# Shaping a minibinder against a possible lyase from Actinomycetes

The target is a possible lyase from Actinomycetes, or perhaps one domain of it.

Target sequence: MITGLSIATVWVLDQESAKRFYTEKLGFELRTDSAMGDFRWVTVGAEDQPGLEITLMEAAAPSLDPESAEQVRSLLAKGVLGAGVLSTDDCHATYRELSARGVEFVQEPTNRPYGIEALLRDDSGNWFSLTQRHEEMDPTAEWDPCVEGGSRN

Starting design, an 81-residue minibinder: SDLTLAQQYEIFRRIMAVLRNSIRNNPNDEAARKQFKRMYADMLRRVRDEIENGDPDSQDGRDAREYDVELMELLPEVEAL

Predicted starting complex, target first:
């Protein structure tokens, strides 16, 4: 059986710029930055999530052929590539801190049925959801607005 | 440079998987084929250097002997490129 996701790929335009963005702006830990031939292996991860790394992979040869690399770079420029969901315990506080660090948000913290969500972009044009999930959601429970004390939203 | 041999070899496995997938999707991609062969040769050199010049009783020494076997199992794939 699959036991987890250990490394996920985020395609980036420039690995050095992305390394600085993910570590200095988003606050990820640098896990690996190692040159192997012409290939640079750069990974980051959240401090509290040691089993999961993001590889910041340059959208270029040899990882992709030249045509596929150009297509990915075009999609990054359009801002249509979603790279995942970042979790937070406090979406408003994280939004304020990341905004103060210069992170571009395309949506401020907004109430959603599943929690509070903001949308941000990285330095390459990937977008992420920044989501604070509701604490006590039981997916098997029947919804009752009165039980939630007005927090159903 | 600061990585153990095991850490270096794990990065090598991941890079080889990326290159293998690229070659599978575009068999005539010469850049991916050249990098695959280069990565193999460089890792084989690193492993053989550890066997010849390292401490055989260290963890790196034990790992190097194991990785040498794995690299020999990979050789037919490299030669087919």
């Amino acid at each position: 059986m699959i036991t987890g996701l250990s490394i996920a790929t985020v395609w980036v335009l420039d690995q050095e710029s992305a390394k600085r963005f993910y570590t200095e702006k988003l606050g990820f830990e640098l896990r690996t930055d190692s040159a192997m031939g012409d290939f640079r292996w750069v990974t980051v991860g959240a401090e509290d999530q040691p089993g999961l790394e993001i590889t910041l992979m340059e959208a270029a040869a040899p990882s992709l052929d030249p045509e596929s690399a150009e297509q990915v770079r075009s999609l990054l420029a359009k801002g249509v590539l979603g790279a995942g969901v970042l979790s937070t315990d406090d979406c408003h506080a994280t939004y304020r801190e990341l905004s103060a660090r210069g992170v571009e948000f395309v949506q401020e913290p907004t109430n959603r049925p599943y929690g509070i969500e903001a949308l941000l972009r990285d330095d390459s044009g990937n977008w992420f959801s920044l989501t604070q999930r509701h604490e006590e959601m039981d997916p098997t429970a029947e919804w009752d607005p009165c039980v939630e004390g007005g927090s159903r939203n | 440079s600061d990585l153990t041999l095991a850490q270096q070899y794990e990065i090598f496995r991941r890079i080889m998987a990326v290159l293998r997938n690229s070659i599978r999707n575009n068999p005539n991609d010469e850049a991916a084929r050249k990098q695959f062969k280069r990565m193999y040769a460089d890792m084989l050199r690193r492993v053989r250097d550890e066997i010849e010049n390292g401490d055989p009783d260290s963890q790196d020494g034990r790992d190097a002997r194991e990785y040498d076997v794995e690299l020999m199992e990979l050789l037919p794939e490299v030669e087919a490129l």

Every structure and binding outcome here is a computational estimate, and none has been measured.

The binder meets the target with two helices and the loop between them. On its first helix, I11, R14, I15 and V18 lie across largely hydrophobic strands carrying the target's I7, M36, F39, W41 and M57. Binder L19 rests on P62 in a target loop, while binder loop residues N26 and D29 meet target D65. From the second helix, Q35 also touches target P62, R38 forms a salt bridge with target D38, and M39 leans on target M36.

1. The first mutant is S22→W, on the binder's first helix, where the serine grazes the target loop from P62 to D65. The substitution is expected to hurt. No reliable binding pose emerges, possibly because tryptophan is too bulky to sit so close to the loop.

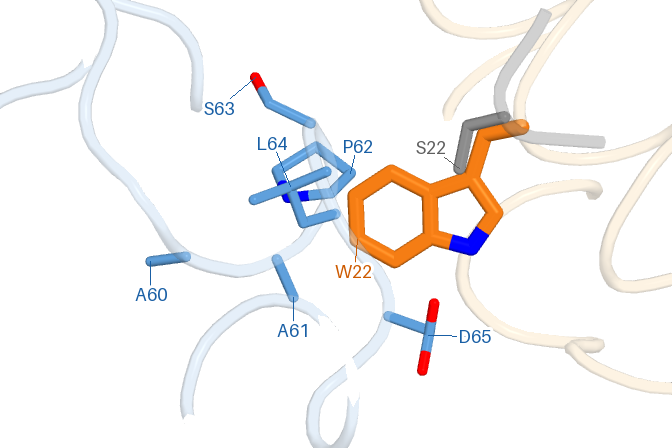
S22→W beside target A60 to D65, with the old side chain in gray, the new one in orange and target residues in blue. Only one of the repeated predictions is pictured each time, with dashes for its possible hydrogen bonds; the text follows the consensus of the predictions, so the two can differ.

2. L19→H changes the first-helix leucine that rests on target P62. The predicted effect is negative, and the starting design remains the running best. The mutant cannot be placed on the target with confidence; a polar ring is probably a poor substitute for leucine against proline's hydrocarbon face.

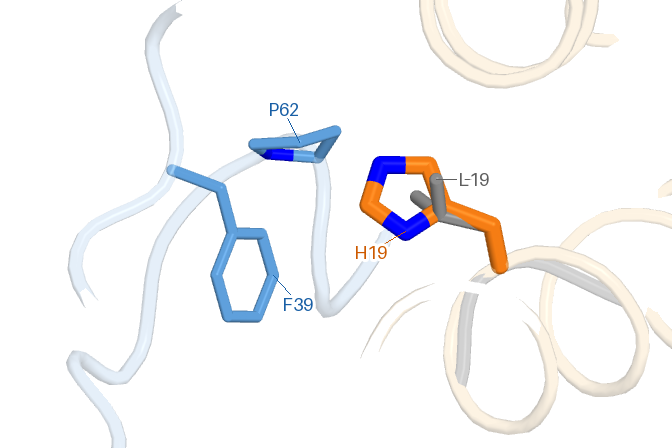
L19→H near target F39 and P62, with the mutant overlaid on the earlier design's pose.

3. On the second helix, Q35→S shortens a side chain that touches target P62. This is expected to help, and it becomes the running best. Serine keeps that contact and hydrogen-bonds to target D38, while binder L19 now reaches target F39. The smaller residue may let the two surfaces settle closer.

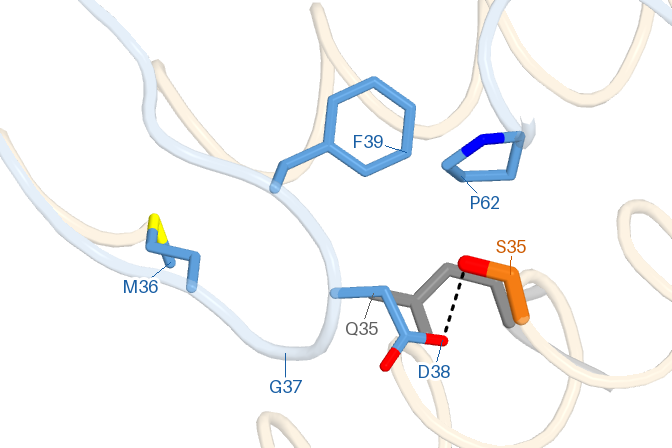
Q35→S with target M36 to F39 and P62.

4. L19→W replaces the leucine now lying against target F39 and P62. Its predicted effect is negative. There is no trustworthy pose to inspect, but since histidine also fares poorly, this spot seems to prefer a moderate aliphatic side chain to a rigid ring.

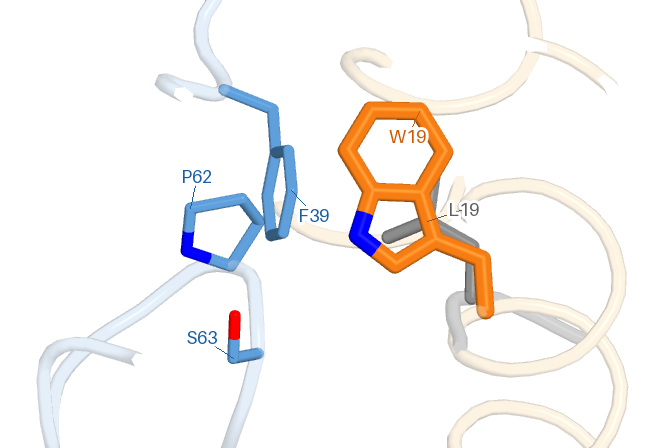
L19→W next to target F39, P62 and S63.

5. M39→V alters the second-helix methionine leaning on target M36. The predicted effect is positive, and V39 is carried forward with S35. Valine still touches target M36, binder F12 and M43 join it there, and binder D42 hydrogen-bonds to the backbone of target G37, although binder V18 leaves target S63. A compact side chain plausibly makes room for its neighbors to close around the target methionine.

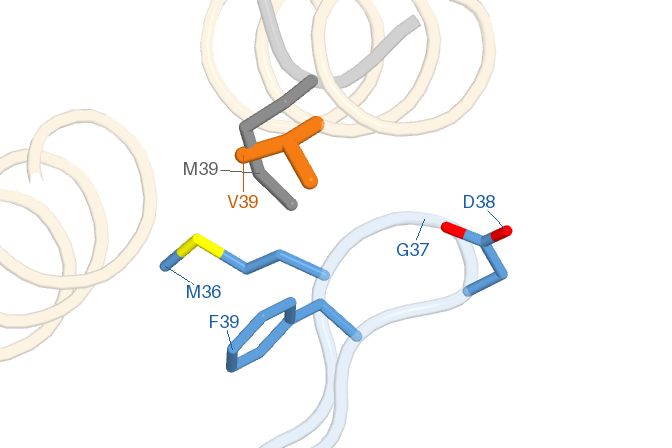
M39→V facing target M36, G37, D38 and F39.

6. F12→M + S35→N changes both helices. The phenylalanine touches target M36, while the serine bonds to target D38 and touches P62. Together they are expected to hurt. Methionine keeps its predecessor's contact, and asparagine meets both of serine's partners but lacks the hydrogen bond. That loss may outweigh new contacts from binder D42 and R46, though either substitution could be responsible.

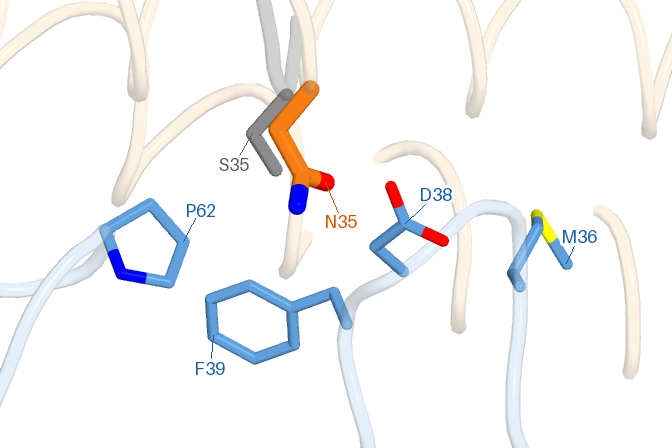
S35→N among target M36, D38, F39 and P62.

7. L19→I moves the branch point of the side chain against target F39 and P62. The predicted effect is neutral, so the running best keeps leucine. Isoleucine holds both contacts, binder V18 regains target S63, and binder S22 bonds to the backbone of target P62. The two similarly sized aliphatic residues appear about equally suitable.

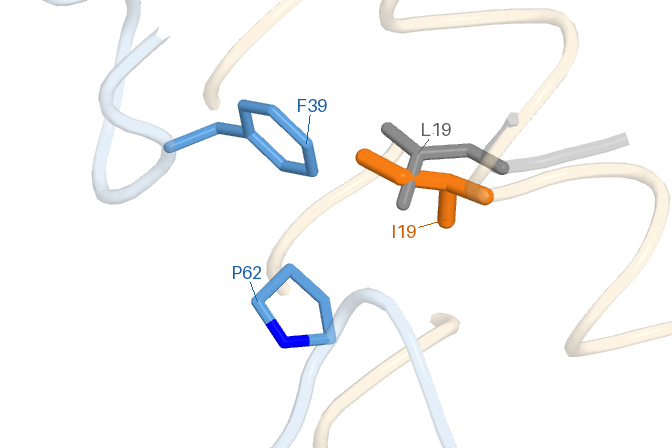
L19→I against target F39 and P62.

8. V18→Q puts an amide on the first helix where valine contacts target F39 and M57. It is expected to hurt. Glutamine keeps both partners, and both it and binder S22 hydrogen-bond to the backbone of target S63. Those bonds may not repay the cost of taking a polar group out of water and placing it beside hydrophobic residues.

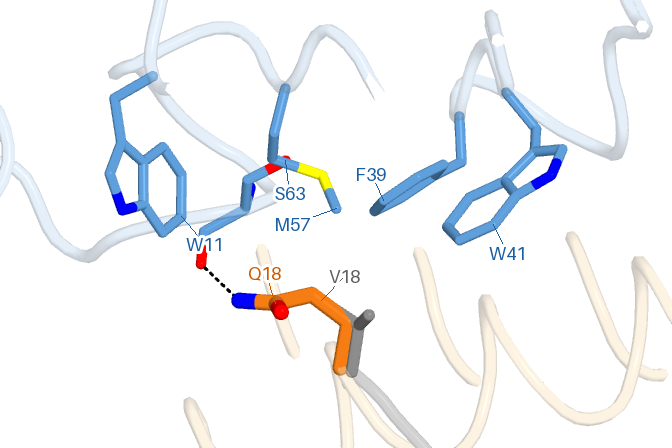
V18→Q with target W11, F39, W41, M57 and S63.

9. S22→A removes the hydroxyl from a serine that brushes target P62, S63 and L64. Little change is predicted, and serine stays. Alanine still skims the loop; binder V18 trades target M57 for S63, and binder N26 no longer nestles against target D65. At this stage, small size seems to matter more than the hydroxyl.

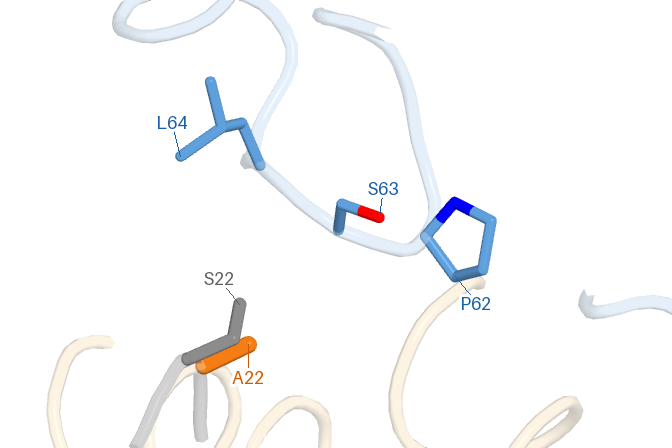
S22→A alongside target P62, S63 and L64.

10. R14→P + N26→L replaces a first-helix arginine lying on target I7 and W41 and a loop asparagine hydrogen-bonded to target D65. The predicted effect is strongly negative. Proline reaches only target W41, and leucine touches target D65 without the bond. Proline may also distort the helix, since it lacks a backbone NH, but the two effects cannot be separated.

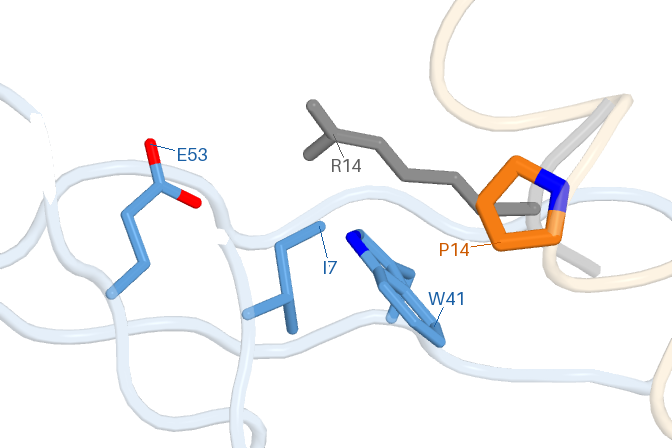
R14→P near target I7, W41 and E53.

11. I11→V + R14→G trims two first-helix residues: isoleucine touches target T32, M36 and W41, and arginine touches target I7 and W41. The pair is expected to hurt. Valine loses target T32, while glycine loses target I7 and hardly reaches W41. Thinner coverage of the strands is a likely cause, perhaps compounded by glycine loosening the helix.

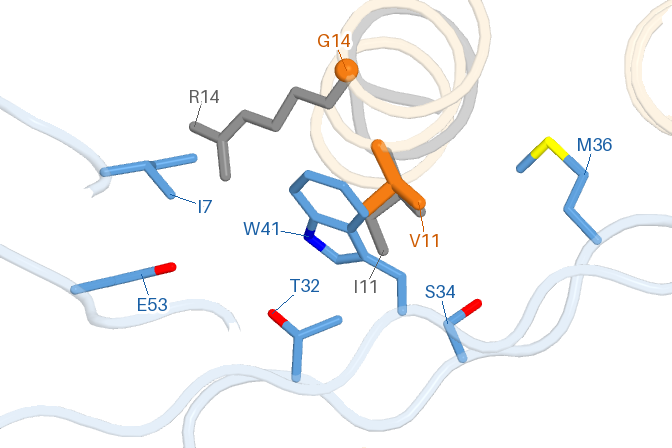
I11→V + R14→G over target I7, T32, S34, M36, W41 and E53.

12. D29→R reverses the charge of the binder loop residue beside target D65. The predicted effect is negative. Arginine contacts target L64 and D65 and bonds to the backbone of target P62 and L64, but forms no salt bridge. These added contacts do not explain the decline.

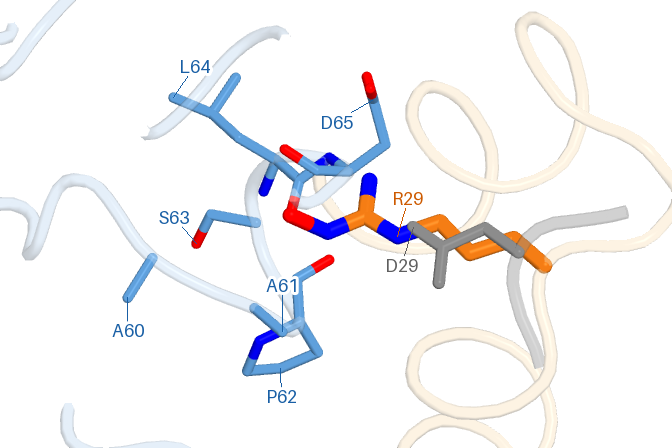
D29→R along target residues A60 to D65.

13. S35→Q restores the starting glutamine where serine bonds to target D38 and touches P62. This is expected to hurt badly. Glutamine bonds to both the side chain and backbone of target D38, yet binder M43 loses target M36. As in mutant 3, the short residue is favored, perhaps because a longer one props the second helix away.

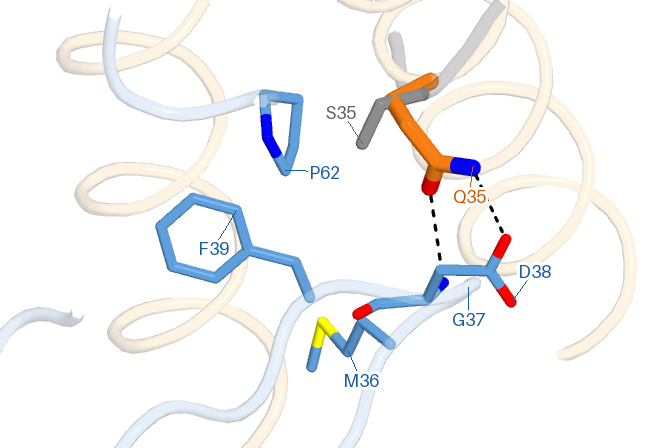
S35→Q beside target M36 to F39 and P62.

14. R14→K + D29→G changes the arginine on target I7 and W41 and the aspartate next to target D65. The predicted effect is roughly neutral, and neither is kept. Lysine preserves both of arginine's contacts, glycine makes no lasting one, and binder S22 bonds to the backbone of target P62 and S63. Unless opposing effects cancel, lysine is a fair stand-in and the aspartate contributes little.

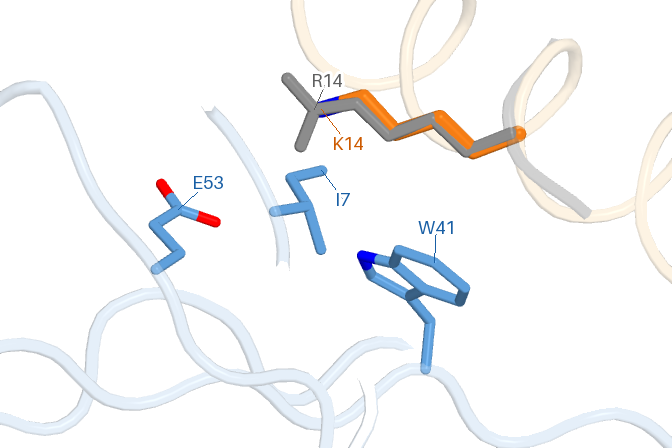
R14→K with target I7, W41 and E53.

15. L19→I + D29→F revisits the leucine on target F39 and P62 and the aspartate by target D65. The combination is expected to help, and both enter the running best. Isoleucine keeps leucine's partners, while phenylalanine spreads across target A61, P62, L64, D65 and P66. Binder S22 bonds to the backbone of target P62 and S63. Because L19→I alone is neutral, the gain probably comes from the broad ring covering this partly nonpolar surface.

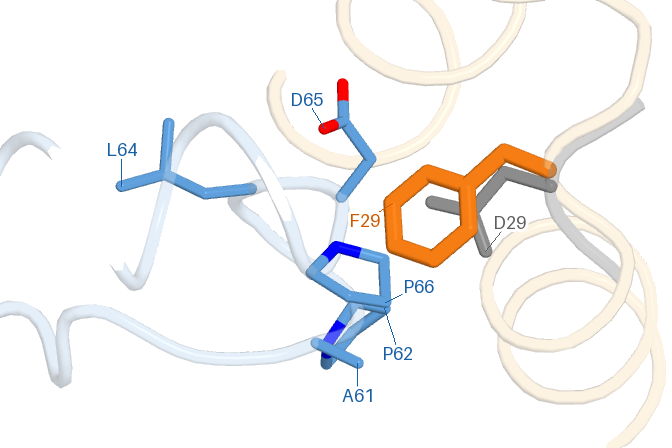
D29→F against target A61, P62, L64, D65 and P66.

16. R14→Y puts an aromatic ring where arginine lies on target I7 and W41. A large negative effect is predicted. Tyrosine touches the same pair, but binder R46 loses its backbone bond to target A35 and its contact with target M36. The stiff ring may shift the binder, and losing a positive charge near target E53 could also matter, though no salt bridge is modelled there.

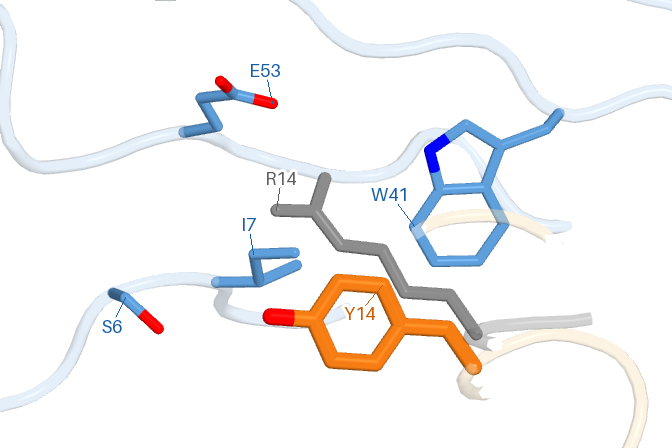
R14→Y near target S6, I7, W41 and E53.

17. I15→M + S22→I alters a first-helix isoleucine seated on target F39 and W41 and the serine bonded to the backbone of target P62 and S63. This mutant is expected to hurt considerably. Methionine adds target A35 and M36, but binder I22 touches target S63 without either bond. Binder V18 loses target M57 and S63, and binder I19 loses target P62. Crowding at position 22 would fit the tryptophan result, although methionine may share the blame.

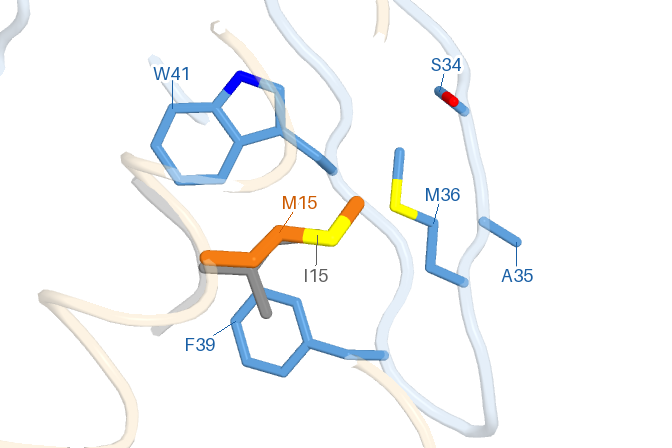
I15→M among target S34, A35, M36, F39 and W41.

18. F29→V shrinks the binder loop residue covering target A61, P62, L64, D65 and P66. The predicted effect is negative, so phenylalanine stays. Valine reaches only target D65 and P66, and contacts around target M36 rearrange. Hydrophobicity alone seems insufficient without the ring's breadth.

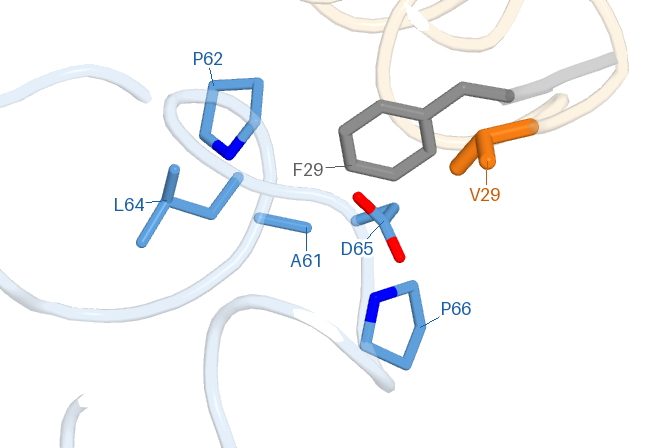
F29→V beside target A61, P62, L64, D65 and P66.

The best design overall is mutant 15, which carries L19→I + D29→F + Q35→S + M39→V. It is predicted to bind far better than the start, with a confidently modelled interface.

Final sequence: SDLTLAQQYEIFRRIMAVIRNSIRNNPNFEAARKSFKRVYADMLRRVRDEIENGDPDSQDGRDAREYDVELMELLPEVEAL

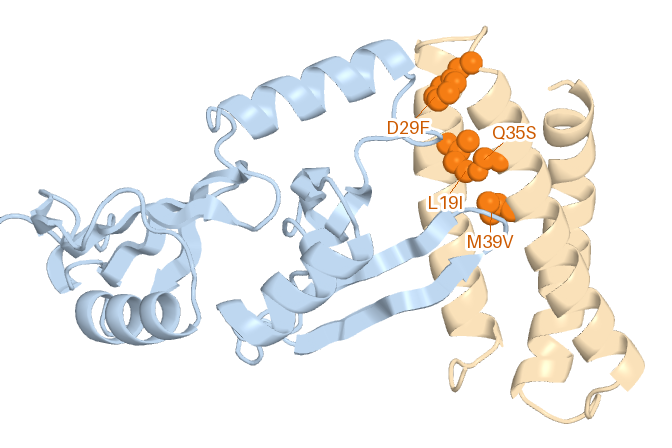
The whole final complex, with the target in pale blue, the binder in pale orange and side chains that differ from the start as orange spheres.

Against this target, the predictions favor a hydrophobic first-helix face, with binder I11, I15, V18 and leucine or isoleucine at 19 covering target W41, F39, M57 and P62. Binder position 14 suits a long, flexible, positive side chain: arginine, or probably lysine. Along the target loop around P62, they favor a small binder residue at 22 and a broad phenylalanine ring at 29.

On the second helix, the preference is for compact residues at 35 and 39. Binder S35 and R38 engage target D38, while binder V39 shares target M36 with F12, D42, M43 and R46.

The predictions argue against rings at binder positions 14 and 19, a polar amide at 18, bulk at 22, arginine at 29 and longer side chains at 35. Proline or glycine at 14 also looks risky, though each appears only in a double mutant. Extra hydrogen bonds alone are a poor guide, since several mutants gain them and still lose predicted affinity.